# Side-chain substitutions in a minibinder against a putative quinol monooxygenase

The target was a putative quinol monooxygenase from Clostridiaceae.

Target sequence: MLTVVAKAIVKEEKIEEFKKYADEIIKETRKEEGNISYNLYEDSKNSNILTFIEFWRSEEDLQKHFNSKHFKEILPKMGELQKSETEINIYKEIR

Starting minibinder sequence: SLGKFVKLTEEEKERLLELVNELTRVAIKKGSVSVNELELVMLISEAKENEVPIEEALEKAKKIPVPKESEEVKQKAIKELKKLKKK

Co-folded model of the target and the binder:
């Protein structure tokens, strides 16, 4: 079981547009069999810092997500709305 | 664009898919995933699906910087794309 934390620092004037793309990728990602959960969070102090926290059954399922049509189509569009590259970190649950 | 679409055999498509899977495996196992690695994954996938010409995919792949852990797989992908361009 893997946890993915994908942090995006979004251009302030693009926050609502980013959330619309986020709604699209969330909808499609939750249909993936290997996806346990997929949610977007707002930093408690900085509304332009938006973070996906995701739970996946396996590395193989996360690989399928990275190769999915919705990920390939939507990720670049969300990237255009960010101040910097998305920071993506992967964790194993140990407790 | 930089070239024509090349008709790919099923074996050629499978080799490109294997490279996509290898790249994503390396990225996931190192614990952090760069956007450049994902860009390279998407580019190889687009070449496999004839969504981008092979020559264009090759030239773009050469320009995408990746972490050292992924450099070997990047070079395998470039080698495969060079072979496909020549046919």
């Amino acid at each position: 079981m893997l946890t993915v934390v994908a942090k995006a620092i979004v251009k302030e004037e693009k926050i609502e547009e980013f959330k619309k793309y986020a709604d699209e990728i969330i909808k499609e990602t939750r249909k993936e069999e290997g996806n346990i959960s997929y949610n977007l969070y707002e930093d408690s102090k900085n509304s332009n810092i938006l973070t996906f926290i995701e739970f996946w059954r396996s590395e193989e399922d996360l690989q399928k997500h990275f190769n999915s049509k919705h990920f390939k189509e939507i990720l670049p569009k969300m990237g255009e709305l960010q101040k910097s590259e998305t920071e993506i970190n992967i964790y194993k649950e140990i407790r | 664009s930089l070239g024509k679409f090349v008709k790919l055999t099923e074996e050629e498509k499978e080799r490109l898919l294997e490279l996509v899977n290898e790249l994503t495996r390396v990225a996931i196992k190192k614990g952090s995933v760069s956007v450049n690695e994902l860009e390279l994954v998407m580019l190889i996938s687009e070449a496999k699906e004839n969504e981008v010409p092979i020559e264009e995919a090759l030239e773009k792949a050469k320009k995408i910087p990746v972490p050292k852990e992924s450099e070997e797989v990047k070079q395998k992908a470039i080698k495969e794309l060079k072979k496909l361009k020549k046919k």

All structures and outcomes described here are computational predictions, and none was tested by experiment.

## 1. Ile28Ser

Substituting Ile28Ser in the binder's first helix made predicted binding far weaker. Isoleucine had rested against target Leu2, Glu59 and Ile90, whereas the serine candidate could not be placed reliably. A small polar side chain probably left this largely nonpolar patch uncovered.

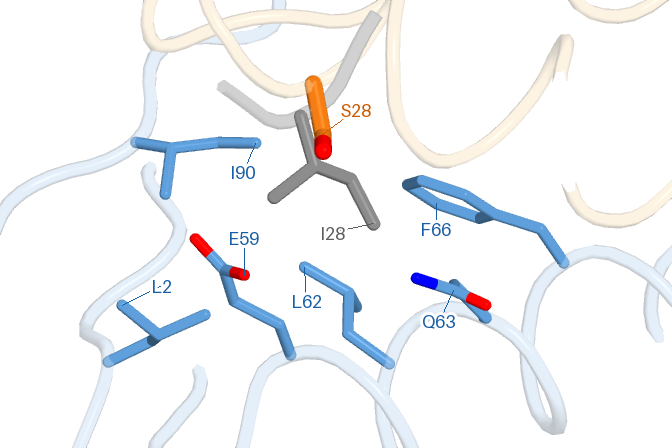
Ile28Ser overlaid on the baseline pose near target Leu2, Glu59 and Ile90, with the old side chain gray, the new one orange and target residues blue. Dashes in these pictures mark polar contacts in a single prediction; the discussion ignores those that don't recur across predictions.

## 2. Val35His

Val35His, in the second helix, left computed binding about the same, and the baseline was kept. Histidine lay against target Glu85 as valine had, but lacked its backbone hydrogen bond to that residue, suggesting that the bond was dispensable.

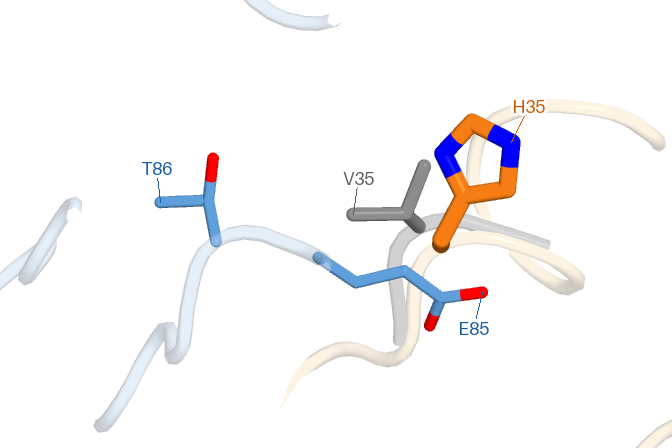
Val35His beside target Glu85 and Thr86.

## 3. Val20Ile

The candidate with Val20Ile in the first helix ranked lower. Valine had only grazed target Asn67, and isoleucine yielded no dependable pose. So slight a contact did not explain the loss.

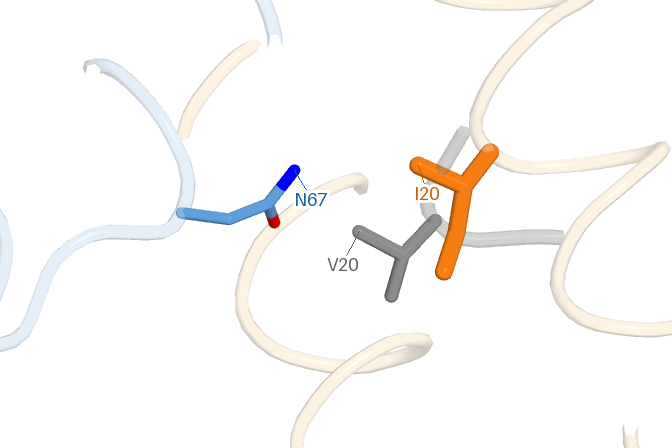
Val20Ile near target Asn67.

## 4. Leu38Val

With Leu38Val in the second helix, computed binding went down sharply. Leucine had nestled against target Phe66 and Phe71; with valine, the binder's placement became uncertain. The shorter side chain may have failed to reach these rings, and its β-branching also suits a helix less well.

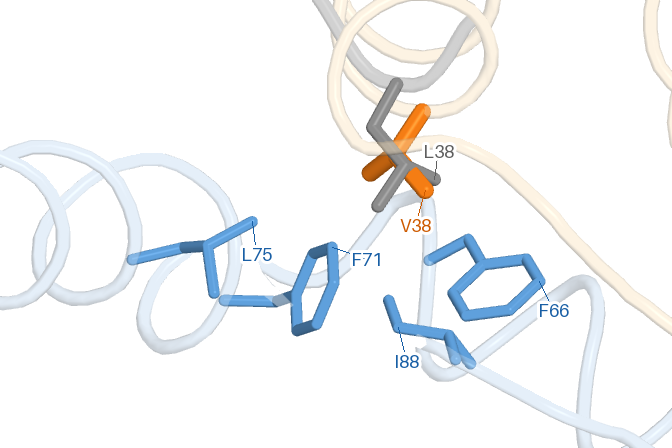
Leu38Val with target Phe66, Phe71, Leu75 and Ile88.

## 5. Met42Lys

Met42Lys, a turn further along, was predicted to impair binding severely. Methionine had lain against target Lys72, and its replacement gave no convincing complex. Repulsion between two neighboring lysines was a plausible cause.

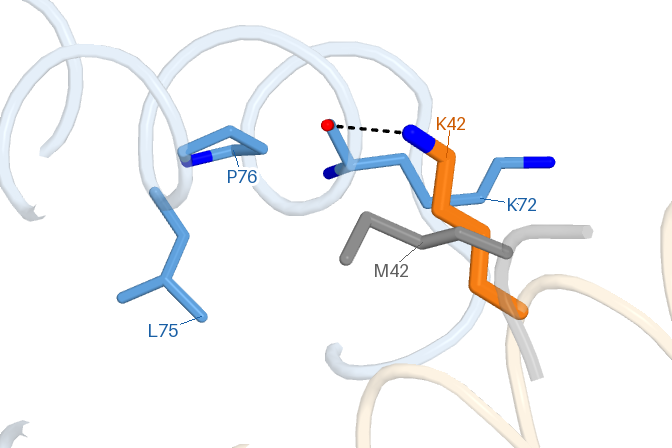
Met42Lys near target Lys72, Leu75 and Pro76.

## 6. Ser32Trp

Ser32Trp, in the loop between these helices, ranked about level with the baseline and was not retained. Like serine, tryptophan merely brushed target Ile88 and Asn89, so its bulk apparently went unused. Elsewhere, binder Met42 gained contact with target Leu75, while binder Val33 lost contact with target Ile90.

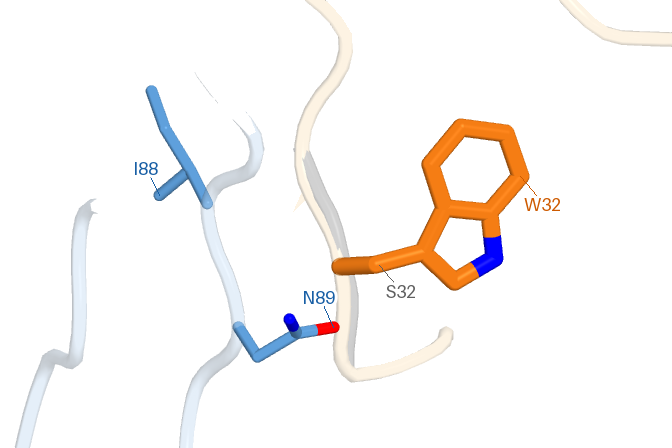
Ser32Trp beside target Ile88 and Asn89.

## 7. Ile28Arg

The modelled interaction got much weaker with Ile28Arg. Packing against target Leu2, Glu59 and Ile90 gave way to an uncertain pose. Although arginine can pair with glutamate, a long charged side chain seemed no better suited to this patch than serine.

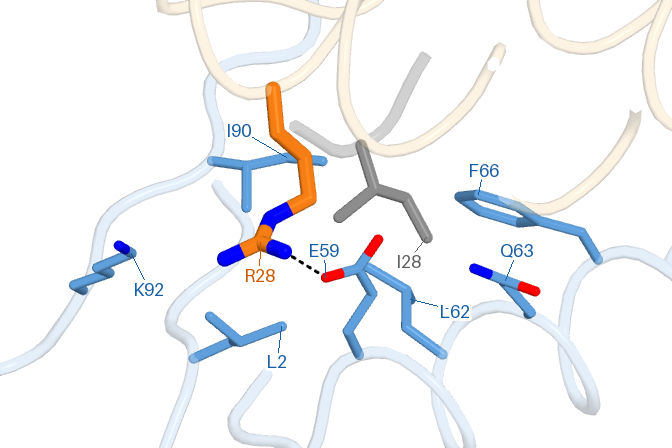
Ile28Arg among target Leu2, Glu59, Ile90 and Lys92.

## 8. Val33Tyr

The loop substitution Val33Tyr ranked far lower. Valine had formed a backbone-to-backbone hydrogen bond with target Ile88 and packed against both Ile88 and Ile90 on that strand. No reliable pose emerged for tyrosine, perhaps because its ring was hard to accommodate so near the strand.

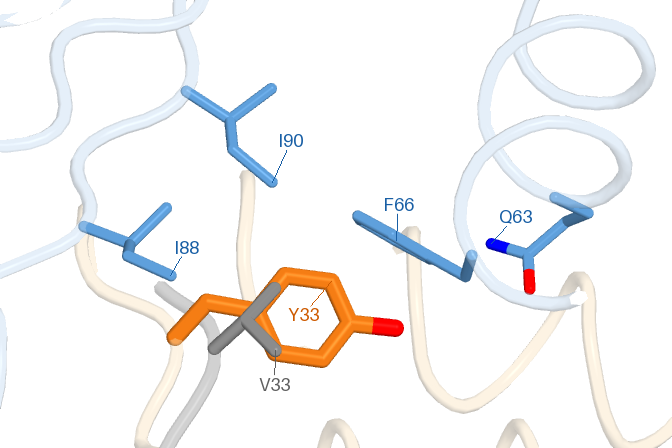
Val33Tyr with target Phe66, Ile88 and Ile90.

## 9. Val35Met

Predicted binding was stronger with Val35Met, and this candidate became the baseline. Valine had contacted only target Glu85. Methionine lacked the backbone hydrogen bond in this model but extended the packing to target Thr86 and Ile88. Its flexible nonpolar chain probably helped by covering surface that neither valine nor histidine had reached.

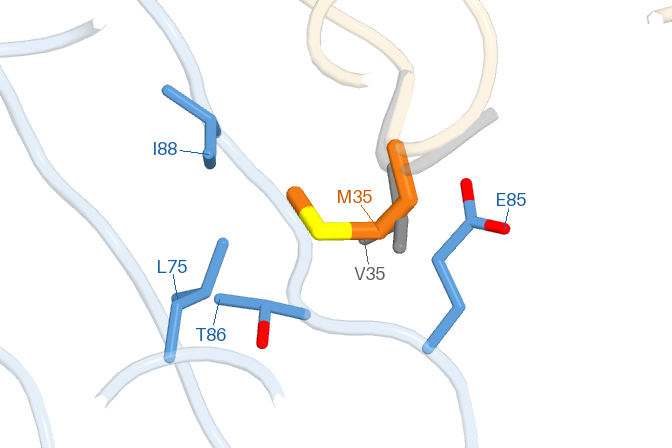
Val35Met with target Leu75, Glu85, Thr86 and Ile88.

## 10. Asn21Lys/Ile28Val/Val41Ile

With Asn21Lys/Ile28Val/Val41Ile, computed binding went up greatly, and all three substitutions were carried forward. In the binder's first helix, Lys21 only skimmed target Glu59 and Gln63, as asparagine had. Binder Val28 kept the contacts with target Glu59 and Ile90 and regained one with Leu2, absent in the preceding baseline. Unlike serine or arginine, valine preserved a branched hydrocarbon here.

In the binder's second helix, Ile41 packed against target Phe66, whereas valine had scarcely reached target Asn67. Binder Arg25 also gained a salt bridge to target Glu59. Better nonpolar fit and charge pairing may both have contributed, but no single substitution could be credited.

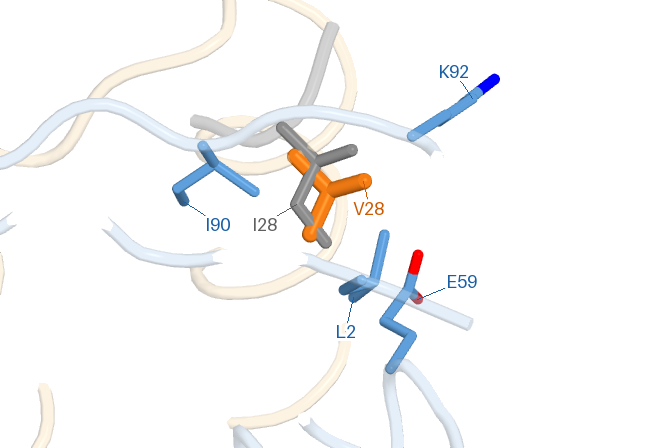
Ile28Val, one of the three substitutions, with target Leu2, Glu59 and Ile90.

## 11. Val33Tyr

On the new baseline, Val33Tyr made the modelled interaction far weaker. Tyrosine kept the backbone bond and packing with target Ile88 and added contacts with target Phe66 and Ile90. However, binder Thr24 lost contact with target Phe66, binder Arg25 lost its salt bridge, and binder Met35 exchanged target Ile88 for Leu75. The ring appeared to gain its contacts at the expense of the surrounding interface.

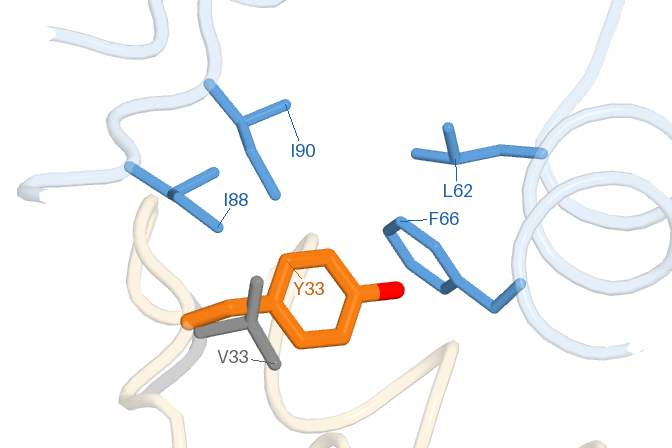
Val33Tyr among target Leu62, Phe66, Ile88 and Ile90.

## 12. Ser45Gly

Ser45Gly, in the second helix, was predicted to improve binding and joined the baseline. Serine had packed against and hydrogen-bonded to target Asn67, which glycine hardly touched. The backbone of binder Ile41 now bonded to that asparagine, and binder Glu46 met target Lys72. Although glycine usually destabilizes helices, removing the side chain may have let this one settle better against the target.

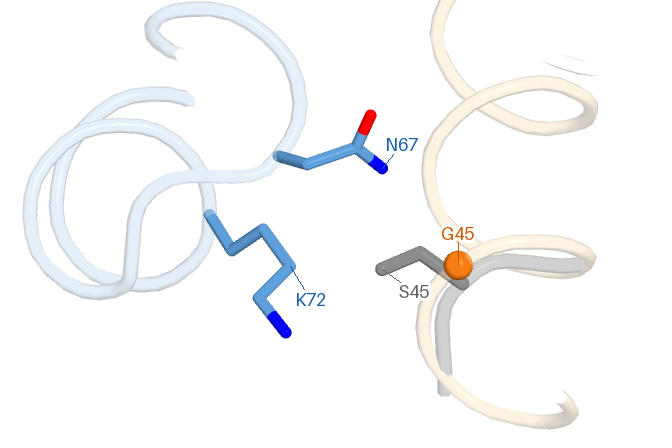
Ser45Gly near target Asn67 and Lys72.

## 13. Lys21Leu

Lys21Leu made no appreciable difference to predicted binding, so lysine stayed. In the current baseline, it formed a salt bridge with target Glu60 and leaned on target Gln63; leucine simply packed against the glutamate. The charge pair thus seemed replaceable, as salt bridges exposed to water often are.

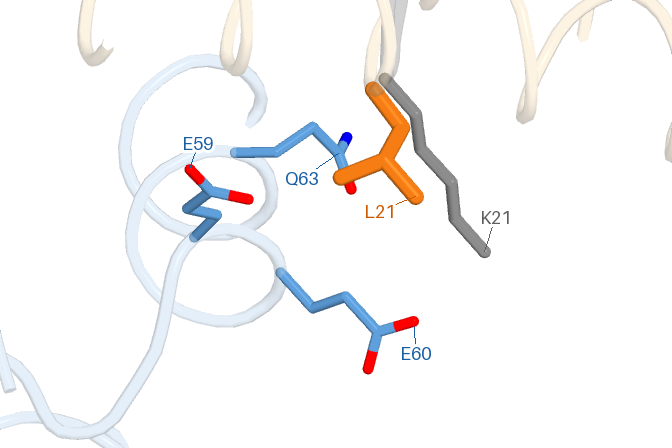
Lys21Leu with target Glu59, Glu60 and Gln63.

## 14. Ile41Arg

Computed binding went down steeply with Ile41Arg. Arginine still touched target Phe66, but the backbone bond to target Asn67 disappeared. In the binder's first helix, Val20 and Thr24 parted from target Gln63 and Phe66, respectively, and the salt bridge made by binder Arg25 broke. Fitting a long charged group beside the aromatic ring probably disturbed the seating of both helices.

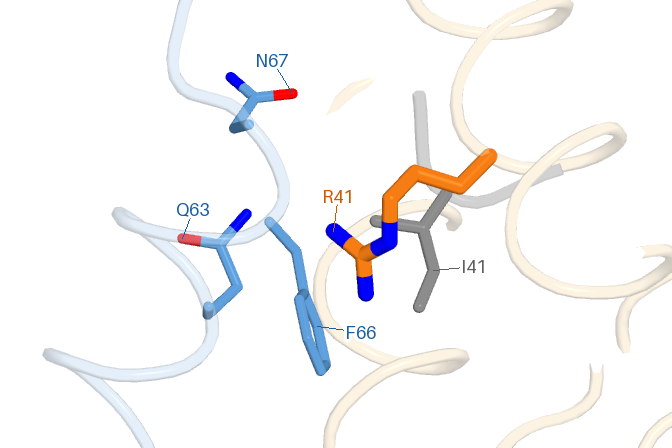
Ile41Arg beside target Gln63, Phe66 and Asn67.

## 15. Val20Leu/Gly31Tyr/Met35His

The candidate carrying Val20Leu/Gly31Tyr/Met35His ranked far lower than the baseline. Binder Leu20 kept contact with target Gln63 and added Asn67. In the binder's loop, Tyr31 retained glycine's backbone bond to target Ile90, lay along target Asn89, Ile90 and Tyr91, and hydrogen-bonded to the last. Binder Ser32 also gained a hydrogen bond to target Asn89.

Against these gains, binder His35 lost methionine's packing with target Thr86 and Ile88, along with the backbone bond to target Glu85 present in this baseline. Binder Glu46 lost a salt bridge to target Lys72. These losses may have outweighed the new contacts, though the effects of the three substitutions could not be separated.

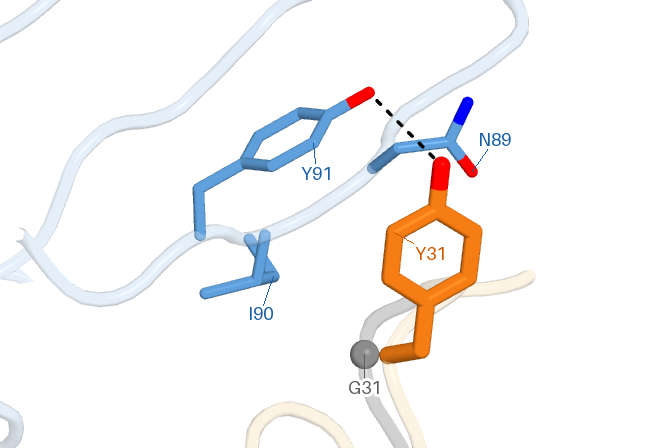
Gly31Tyr, one of the three substitutions, beside target Asn89, Ile90 and Tyr91.

## 16. Ser32Met

The modelled interaction was essentially unchanged by Ser32Met, which was not adopted. Both residues made only glancing contact with target Ile88, Asn89 and Ile90. As with tryptophan, the side chain here seemed to contribute little.

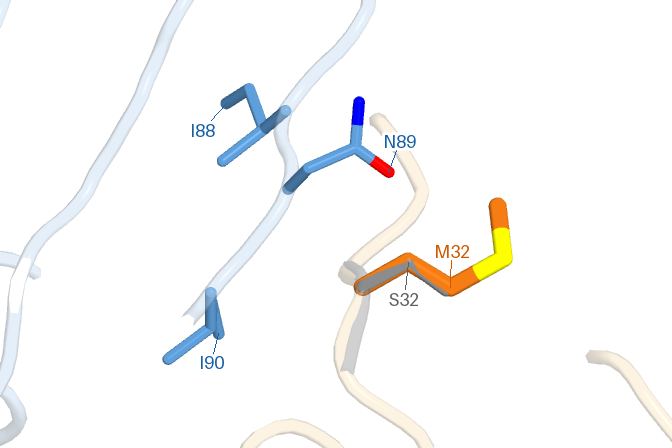
Ser32Met near target Ile88, Asn89 and Ile90.

## What the predictions favored

Candidate 12 was the best overall. It carried Asn21Lys/Ile28Val/Val35Met/Val41Ile/Ser45Gly, ranked far higher than the starting design and had a confidently predicted interface.

Final sequence: SLGKFVKLTEEEKERLLELVKELTRVAVKKGSVSMNELELIMLIGEAKENEVPIEEALEKAKKIPVPKESEEVKQKAIKELKKLKKK

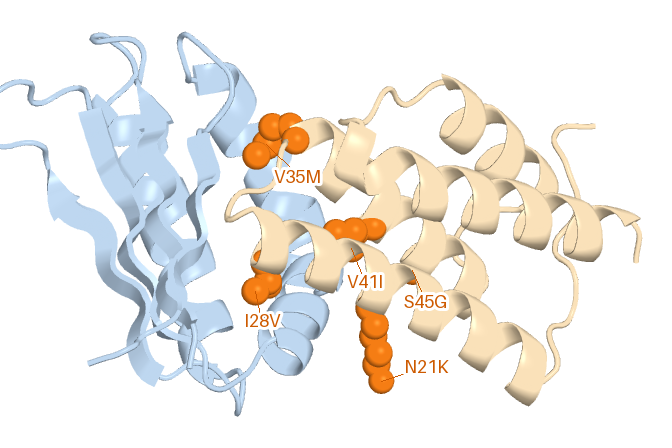
The final complex, with the target pale blue, the binder pale orange and the side chains that differ from the start as orange spheres.

The predictions favored nonpolar side chains of moderate size at the heart of the interface. These were a branched residue at binder position 28 against target Leu2 and Ile90, leucine at 38 against target Phe66 and Phe71, isoleucine at 41 against target Phe66, and methionine at 42 against target Phe71 and Lys72. Methionine at 35 extended the coverage over target Glu85, Thr86 and Ile88. In the binder's loop, Gly31 and Val33 paired through their backbones with target Ile90 and Ile88, respectively.

Around this core, binder Val20 and Thr24 met target Gln63, and glycine was preferred to serine at position 45. Binder Arg25 paired with target Glu59, and binder Glu46 and Glu51 with target Lys72, although these three binder residues were never varied. Position 21 tolerated leucine, and position 32 accepted much larger residues.

The predictions argued against positive charge at binder positions 28, 41 and 42, serine at 28, a shorter side chain at 38, tyrosine at 33 and, less strongly, isoleucine at 20. They favored side chains that fitted their own patch while leaving the neighboring contacts intact.